The starting design was a 67-residue minibinder modelled against large ribosomal subunit protein bL25 from Legionella pneumophila. All structures were generated by computer, and the effects on binding were predicted from them rather than measured.

Target sequence: MSTIQLEAQSRTDMGKGASRRLRRLENKVPAVIYGGSKKPMAIHFSHNKVIKALETESIYSSVFDITVDGKVEHVILKALQRHPYKPIVLHMDLQRVSSKDILVKLVPVHFINEEQSPGIKAGGIVQHTMTQVEIRCQAKDLPEFIEVDMSKVGMDDVVHLSDLKLPKGVQLTVDVTDGSHDAPVVSIHAAKVSSTELEETPEVPASAVPTTDQGESAE

Starting binder: MSEAERRRLQRRLRELQEYHDRMQRLHDATRADGGSRENMIVMDAAEDMMEFYREEMAMIRRRLAEQ

The predicted pose of the binder on its target:
């Protein structure tokens, strides 16, 4: 159930600087809403309520409801512009959707049950190669995230896009059936330590906890 | 600047171009629909955002060129 409740009003002010006046003088967030075989509208929201709504991760990937002058609209967030160093939202783009509309979106990947992974239990280092995947689905089928169950991922295992368990109605936008574009999503590798002699310095790898920064190794 | 940061900026530049082009299409479609007050407000909003995107892209292009 969507718990995001944002109220918008249509804009009546025009001219150069109208958006800046809304942000600065009225503490509003200017936005445009378009699509859904209705005319586009310029609208605005209360900044404080937008900031609160943006604390919910699902607003970035899910269909949610807004009220525009008292009428409910079903929308997705298409673009969001923030101030580079102030906690200010500058603008939002919203697209109207119906339940049957085909959408393409990047959704986050959630890695679950990592504590049960044989590879992690064996001291392997997890590398999250992808944290988002692009999917295609009807708006009614749009998931908030894609889960990857790590409980069966062992040492030196790689989970690829083709291995993802997608909810019903959800497809990847890339073709993974040939294998040529089947990119890795997550992998587990052995820690990179210079394991050498155990003669004199068993404590030189003084790493009772082998915390190794795998970094951005692309091998 | 690192290679990873350069790639991130190049992706951001492409994103901003797409956002700009979307606002351009919105503006042009709204202008073709007529000169009503509501349409003029939408066109003003789109123009404002296109200016913002152009300024952001210019800043990113300058940072990329300074390497």
């Amino acid at each position: 159930m969507s718990t995001i409740q944002l109220e918008a009003q249509s804009r009546t002010d025009m001219g150069k600087g109208a958006s800046r006046r809304l942000r600065r003088l009225e503490n509003k967030v200017p936005a445009v809403i378009y699509g859904g075989s209705k005319k586009p509208m310029a609208i605005h929201f209360s900044h404080n309520k937008v900031i609160k709504a943006l604390e919910t991760e699902s607003i970035y990937s899910s269909v949610f409801d807004i009220t525009v002058d008292g009428k409910v609209e079903h929308v997705i967030l298409k673009a969001l512009q923030r101030h580079p160093y102030k906690p200010i939202v500058l603008h939002m783009d919203l697209q109207r959707v119906s339940s049957k509309d085909i959408l393409v979106k990047l959704v986050p990947v959630h890695f679950i049950n990592e504590e049960q992974s044989p590879g992690i239990k064996a001291g392997g280092i997890v590398q999250h190669t992808m944290t988002q995947v692009e999917i295609r689905c009807q708006a009614k089928d749009l998931p908030e995230f894609i889960e990857v169950d790590m409980s069966k991922v062992g040492m030196d295992d790689v989970v690829h896009l083709s291995d993802l368990k997608l909810p019903k109605g959800v497809q990847l936008t890339v073709d993974v059936t040939d294998g040529s574009h089947d990119a890795p999503v997550v992998s587990i590798h052995a820690a990179k330590v210079s394991s050498t002699e155990l003669e004199e310095t068993p404590e030189v790898p003084a790493s009772a906890v082998p915390t190794t920064d795998q970094g951005e190794s692309a091998e | 600047m690192s290679e990873a940061e350069r790639r991130r900026l190049q992706r951001r530049l492409r994103e901003l171009q797409e956002y700009h082009d979307r606002m351009q299409r919105l503006h042009d479609a709204t202008r073709a629909d007529g000169g009503s007050r509501e349409n003029m407000i939408v066109m003003d909003a789109a123009e404002d955002m296109m200016e913002f995107y152009r300024e952001e892209m210019a800043m990113i292009r300058r940072r990329l060129a300074e390497q």

Two binder helices lay against the target. On helix 1, Y19, M23 and L26 covered target A79, V32, Y34 and P40. On helix 2, R37, M40, I41 and D44 followed the target loop from R11 to G15, while M49, F52 and Y53 met target Q81, L90 and H91. Each round edited the parent sequence, meaning the best binder so far.

Round 1 made R31K, at a helix 1 position with no lasting target contact. The variant ranked about level with the parent sequence and was not kept. Lysine also stayed clear of the target, so exchanging one positive side chain for another probably mattered little.

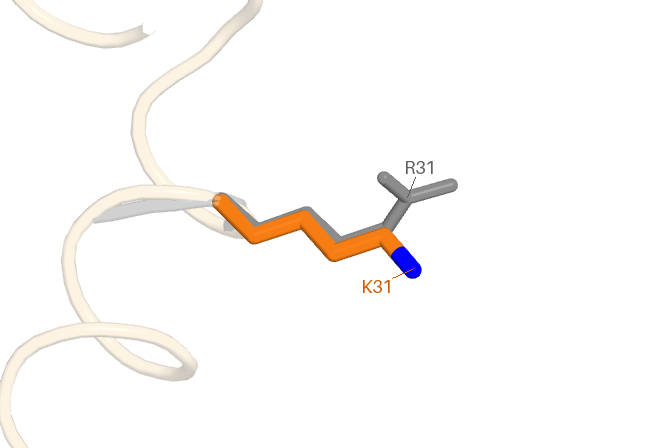
R31K, with the old side chain gray and the new one orange; target residues, blue in other close-ups, are too distant to appear. Throughout, dashed lines are the polar contacts of just the one model drawn; the text follows the consensus of the predictions, so the two can differ.

Round 2 tried Y19W, where the helix 1 tyrosine rested on target A79. The edit was predicted to be tolerated, without a clear gain, and the parent sequence stood. The larger ring reached target L80 and Q81 as well as A79. Binder F52 lost its contact with Q81, which may have offset the added coverage.

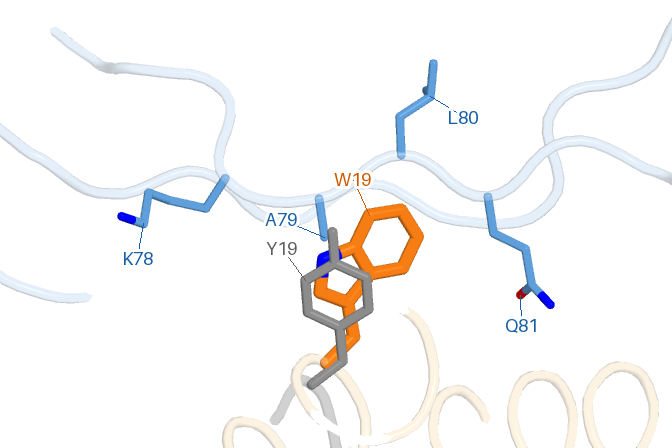
Y19W beside target K78, A79, L80 and Q81.

Round 3 combined R12T and Y19T on helix 1, replacing an arginine hydrogen-bonded to target Q81 and the ring over target A79. The modelled interface deteriorated, and both edits were dropped. Binder T12 had no persistent partner, T19 only grazed target A79 and D93, and the binder shifted. Threonine was probably too short at one or both sites.

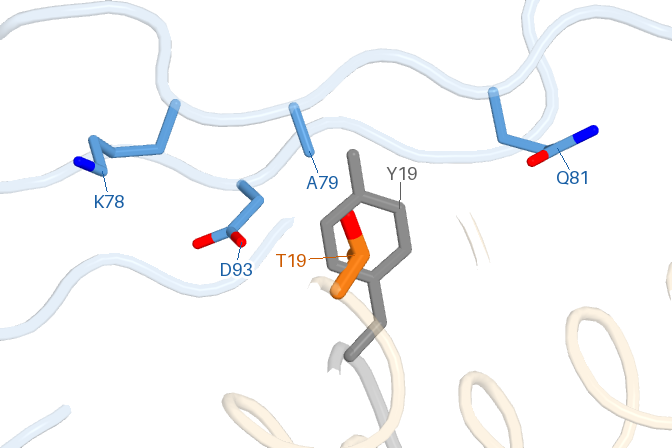
Y19T with target K78, A79, Q81 and D93.

Round 4 introduced F52D on helix 2, where phenylalanine lay against target Q81 and L90. This design ranked far better and became the parent sequence. The binder repositioned, and the aspartate formed a salt bridge with target R23, a backbone hydrogen bond with Q81 and a contact with H91. Binder D48, M49 and E56 gained contacts with target S19, V32 and Q81, respectively. A site that had looked hydrophobic apparently offered more to a carboxylate able to pair with the nearby arginine.

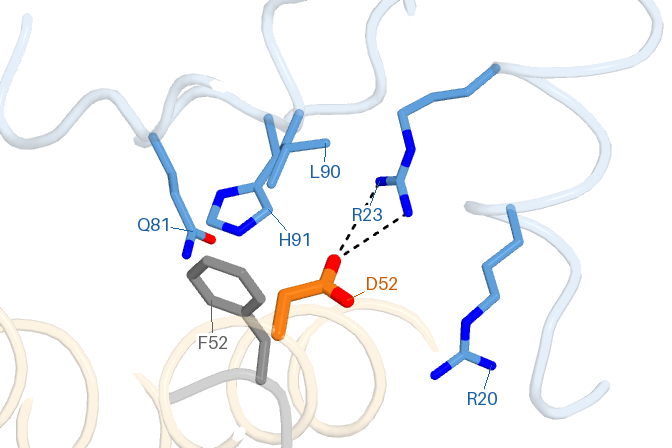
F52D among target R20, R23, Q81, L90 and H91.

Round 5 paired R12Q with D52L. Binder R12 by then only brushed target L80 and Q81, while D52 held the salt bridge to target R23. The variant was expected to be a weaker binder and was set aside. Glutamine found no regular contact; leucine kept the backbone hydrogen bond and touched target L90, but could not pair with R23. Losing that charge pair was the likelier cause, although binder D48 took over as a partner for R23.

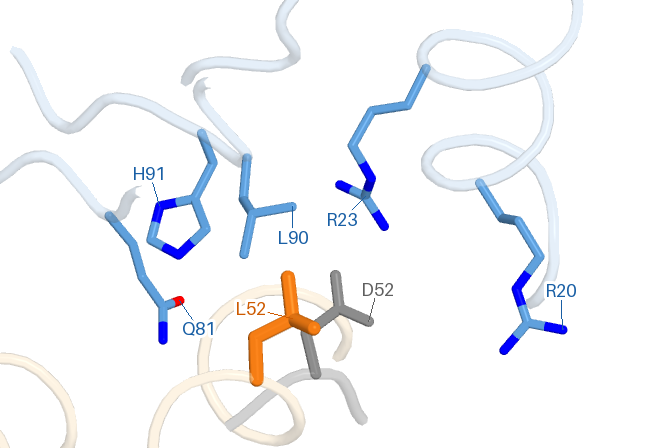
D52L with target R20, R23, Q81, L90 and H91.

Round 6 brought R37L and I41S to helix 2. The arginine had bonded to the backbone of target T12 and leaned on M14, and the isoleucine had covered target R11, T12 and M14. Together the edits were predicted to be damaging, and neither was retained. Leucine scarcely reached T12, while serine hydrogen-bonded to the T12 and M14 backbone. Binder D33 and D44 lost their links to target K39 and G15. The new polar bonds seemingly could not replace the broader fit along the loop.

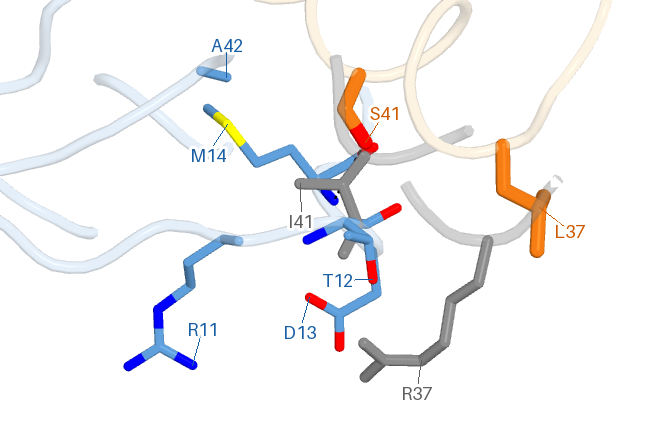
I41S and R37L near target R11, T12, D13, M14 and A42.

Round 7 tested L26Y with R37Q. Binder L26 sat among target V32, Y34 and P40, and R37 held target T12 and M14. The modelled interface deteriorated sharply, leaving the parent sequence in place. Tyrosine retained only Y34, glutamine retained only M14, and binder M23 came off target V32. The bulkier ring may have fitted the hydrophobic patch poorly, though its effect could not be separated from the lost hydrogen bond to T12.

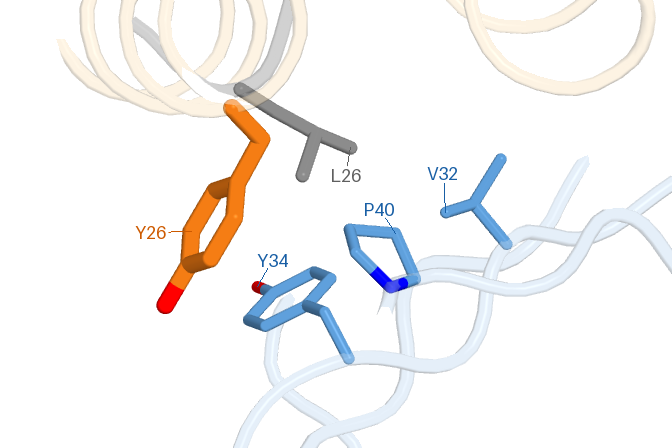
L26Y against target V32, Y34 and P40.

Round 8 made M40R and I60V on helix 2, where methionine touched target M14 and isoleucine had no consistent contact. The result was expected to be a stronger binder, and both edits entered the parent sequence. Arginine still lay against M14, valine remained off the interface, and binder D48 gained a hydrogen bond to the backbone of target A18. The contacts at the edited sites did not explain the gain, and neither edit was tested alone.

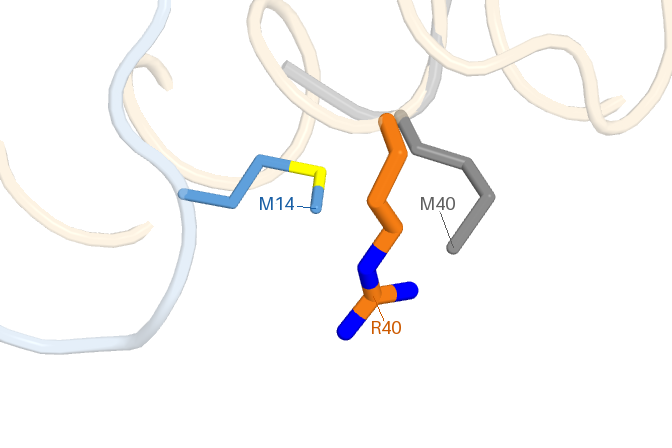
M40R next to target M14.

Round 9 applied R37Y to the arginine that engaged the target's T12 backbone and M14. The modelled interface was essentially as good as before, and the parent sequence kept its arginine. Tyrosine reproduced both contacts, suggesting that reach and a hydrogen-bond donor mattered more here than positive charge.

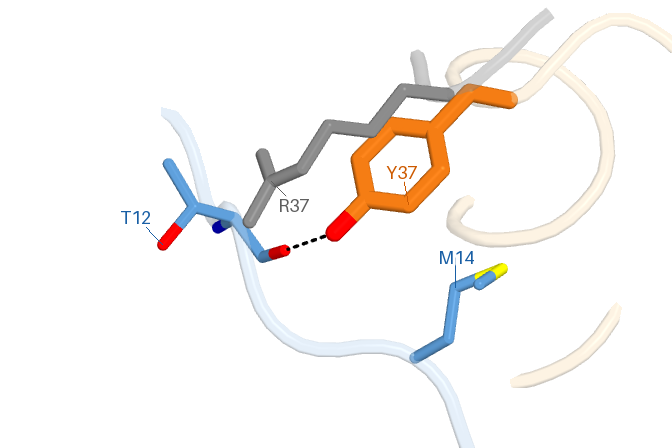
R37Y alongside target T12 and M14.

Round 10 joined Y53T and E56Q on helix 2. The tyrosine had rested on target Q81 and H91, and the glutamate had hydrogen-bonded to Q81. The pair ranked far worse and was discarded. Threonine hardly reached H91, glutamine lay against target L90 instead, and binder D52 lost its backbone bond with Q81. Helix 1 picked up contacts with Q81 and H91, but these apparently did not make up for the disrupted helix 2 network.

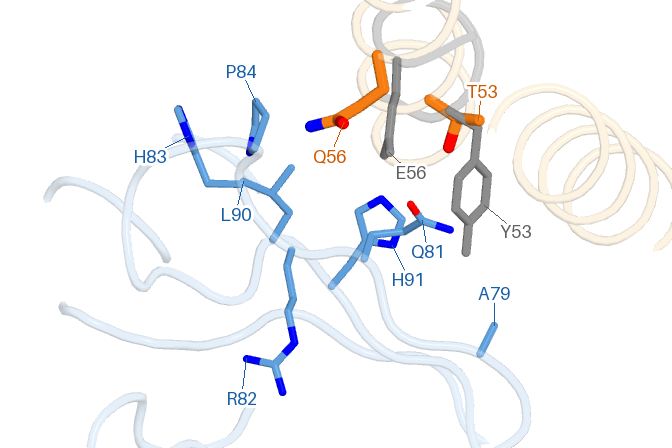
E56Q and Y53T with target residues including Q81, P84, L90 and H91.

Round 11 combined Q10E, at a helix 1 site without a stable target partner, and Y19W, at the ring over target A79. The combination was predicted to be advantageous and was carried forward. Glutamate made no lasting contact, while tryptophan again spanned target A79, L80 and Q81. Binder M49 gained target D93 and binder D52 hydrogen-bonded to target H91, though binder Y53 lost H91. Since Y19W had been neutral in round 2, the gain could have reflected the altered parent sequence, Q10E or both.

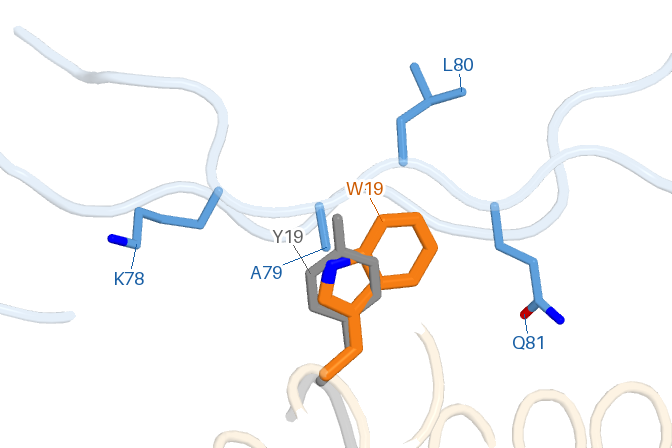
Y19W over target K78, A79, L80 and Q81.

Round 12 made W19M and Q24R on helix 1, replacing the ring across target A79 to Q81 and a glutamine with no regular contact. The variant ranked worse and went no further. Methionine reached only A79, arginine found no partner, and the new contacts with target D93 and H91 disappeared. A flexible chain probably covered this strand less well than a broad ring.

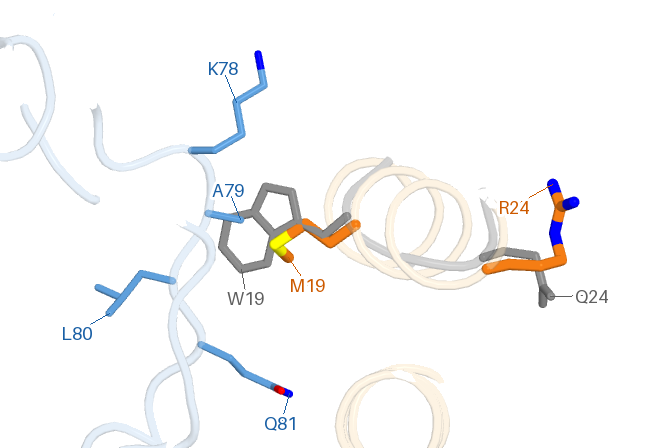
W19M and Q24R, shown with target K78, A79, L80 and Q81.

Round 13 tried R12Y with D52N. Binder R12 skimmed target Q81, whereas D52 engaged target R23, Q81 and H91. These edits were predicted to be severely damaging and were not adopted. Tyrosine made only glancing contact with target Q81 and R82, and asparagine kept none of the aspartate's firm interactions. Asparagine is nearly the same size as aspartate, so the missing charge was the likely cause, although R12Y may have contributed.

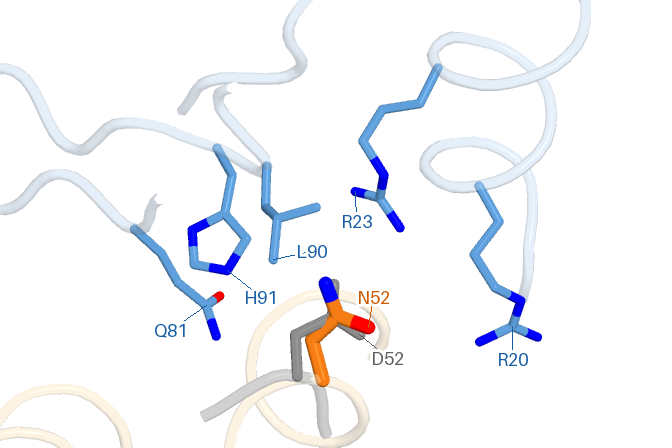
D52N amid target R20, R23, Q81, L90 and H91.

Round 14 tested W19R alone, removing the ring that covered target A79, L80 and Q81. The modelled interface deteriorated, so tryptophan stayed. Arginine touched A79 and hydrogen-bonded to the L80 backbone, but binder D52 lost its backbone bond with Q81. The added polar bond seemed a poor exchange for aromatic surface.

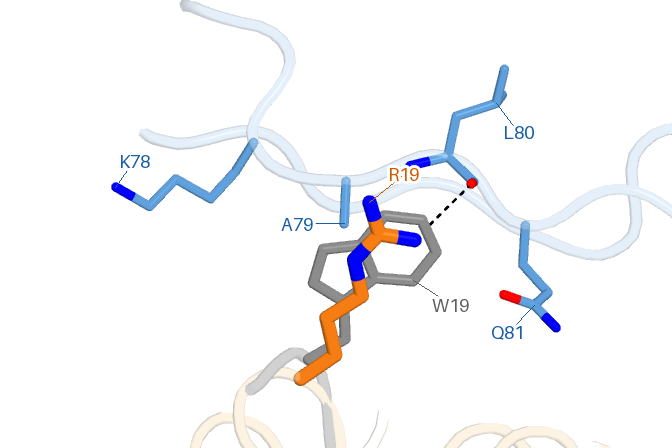
W19R facing target K78, A79, L80 and Q81.

Round 15 coupled W19T with A45R. The tryptophan spanned target A79 to Q81, and the helix 2 alanine lightly touched target R11, S19, V32 and A42. The design was expected to be a weaker binder and was not kept. Threonine held only A79. Arginine hydrogen-bonded to target S19 and the backbone of A31 and I43, and pressed against P30, V32 and A42, yet binder R37 and I41 lost loop contacts. Crowding by arginine, loss of the ring or both could have been responsible.

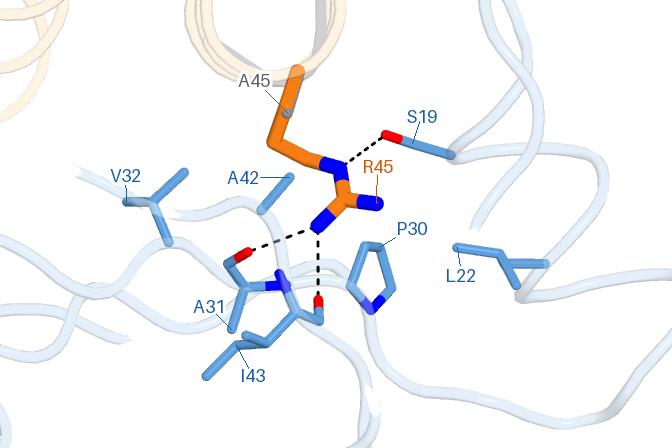
A45R among target S19, L22, P30, A31, V32, A42 and I43.

The best design overall came from round 11 and carried Q10E, Y19W, M40R, F52D and I60V. It ranked far better than the start, and its interface was predicted with confidence.

Final binder: MSEAERRRLERRLRELQEWHDRMQRLHDATRADGGSRENRIVMDAAEDMMEDYREEMAMVRRRLAEQ

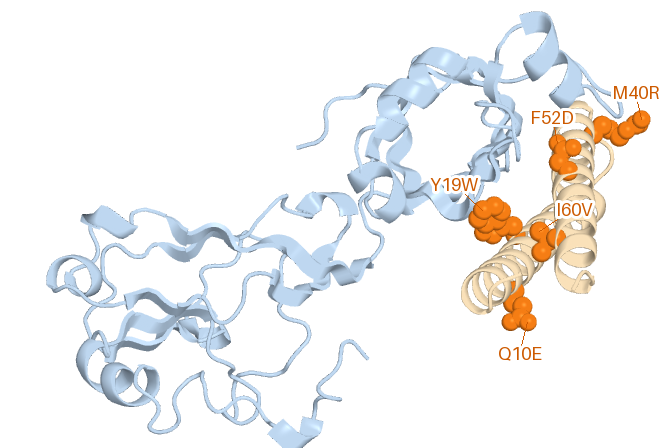
The final complex, with the target pale blue, the binder pale orange and side chains that differ from the start as orange spheres.

The predictions most clearly favored aspartate at binder position 52, facing target R23, Q81 and H91, with binder Y53 and E56 also holding Q81. They favored a large aromatic at binder position 19 over target A79 to Q81, and the best model placed hydrophobic M23, L26 and M49 around target V32. Along the target loop, it used a long hydrogen-bond donor at position 37 (arginine or tyrosine) and a branched hydrophobe at 41, while acidic binder D44 and D48 bonded to the target backbone from G15 to S19. The edits to avoid, mostly judged from paired changes, were neutral residues at 52, nonaromatic ones at 19, and the combinations that shrank 41 or 53 or enlarged 26 or 45.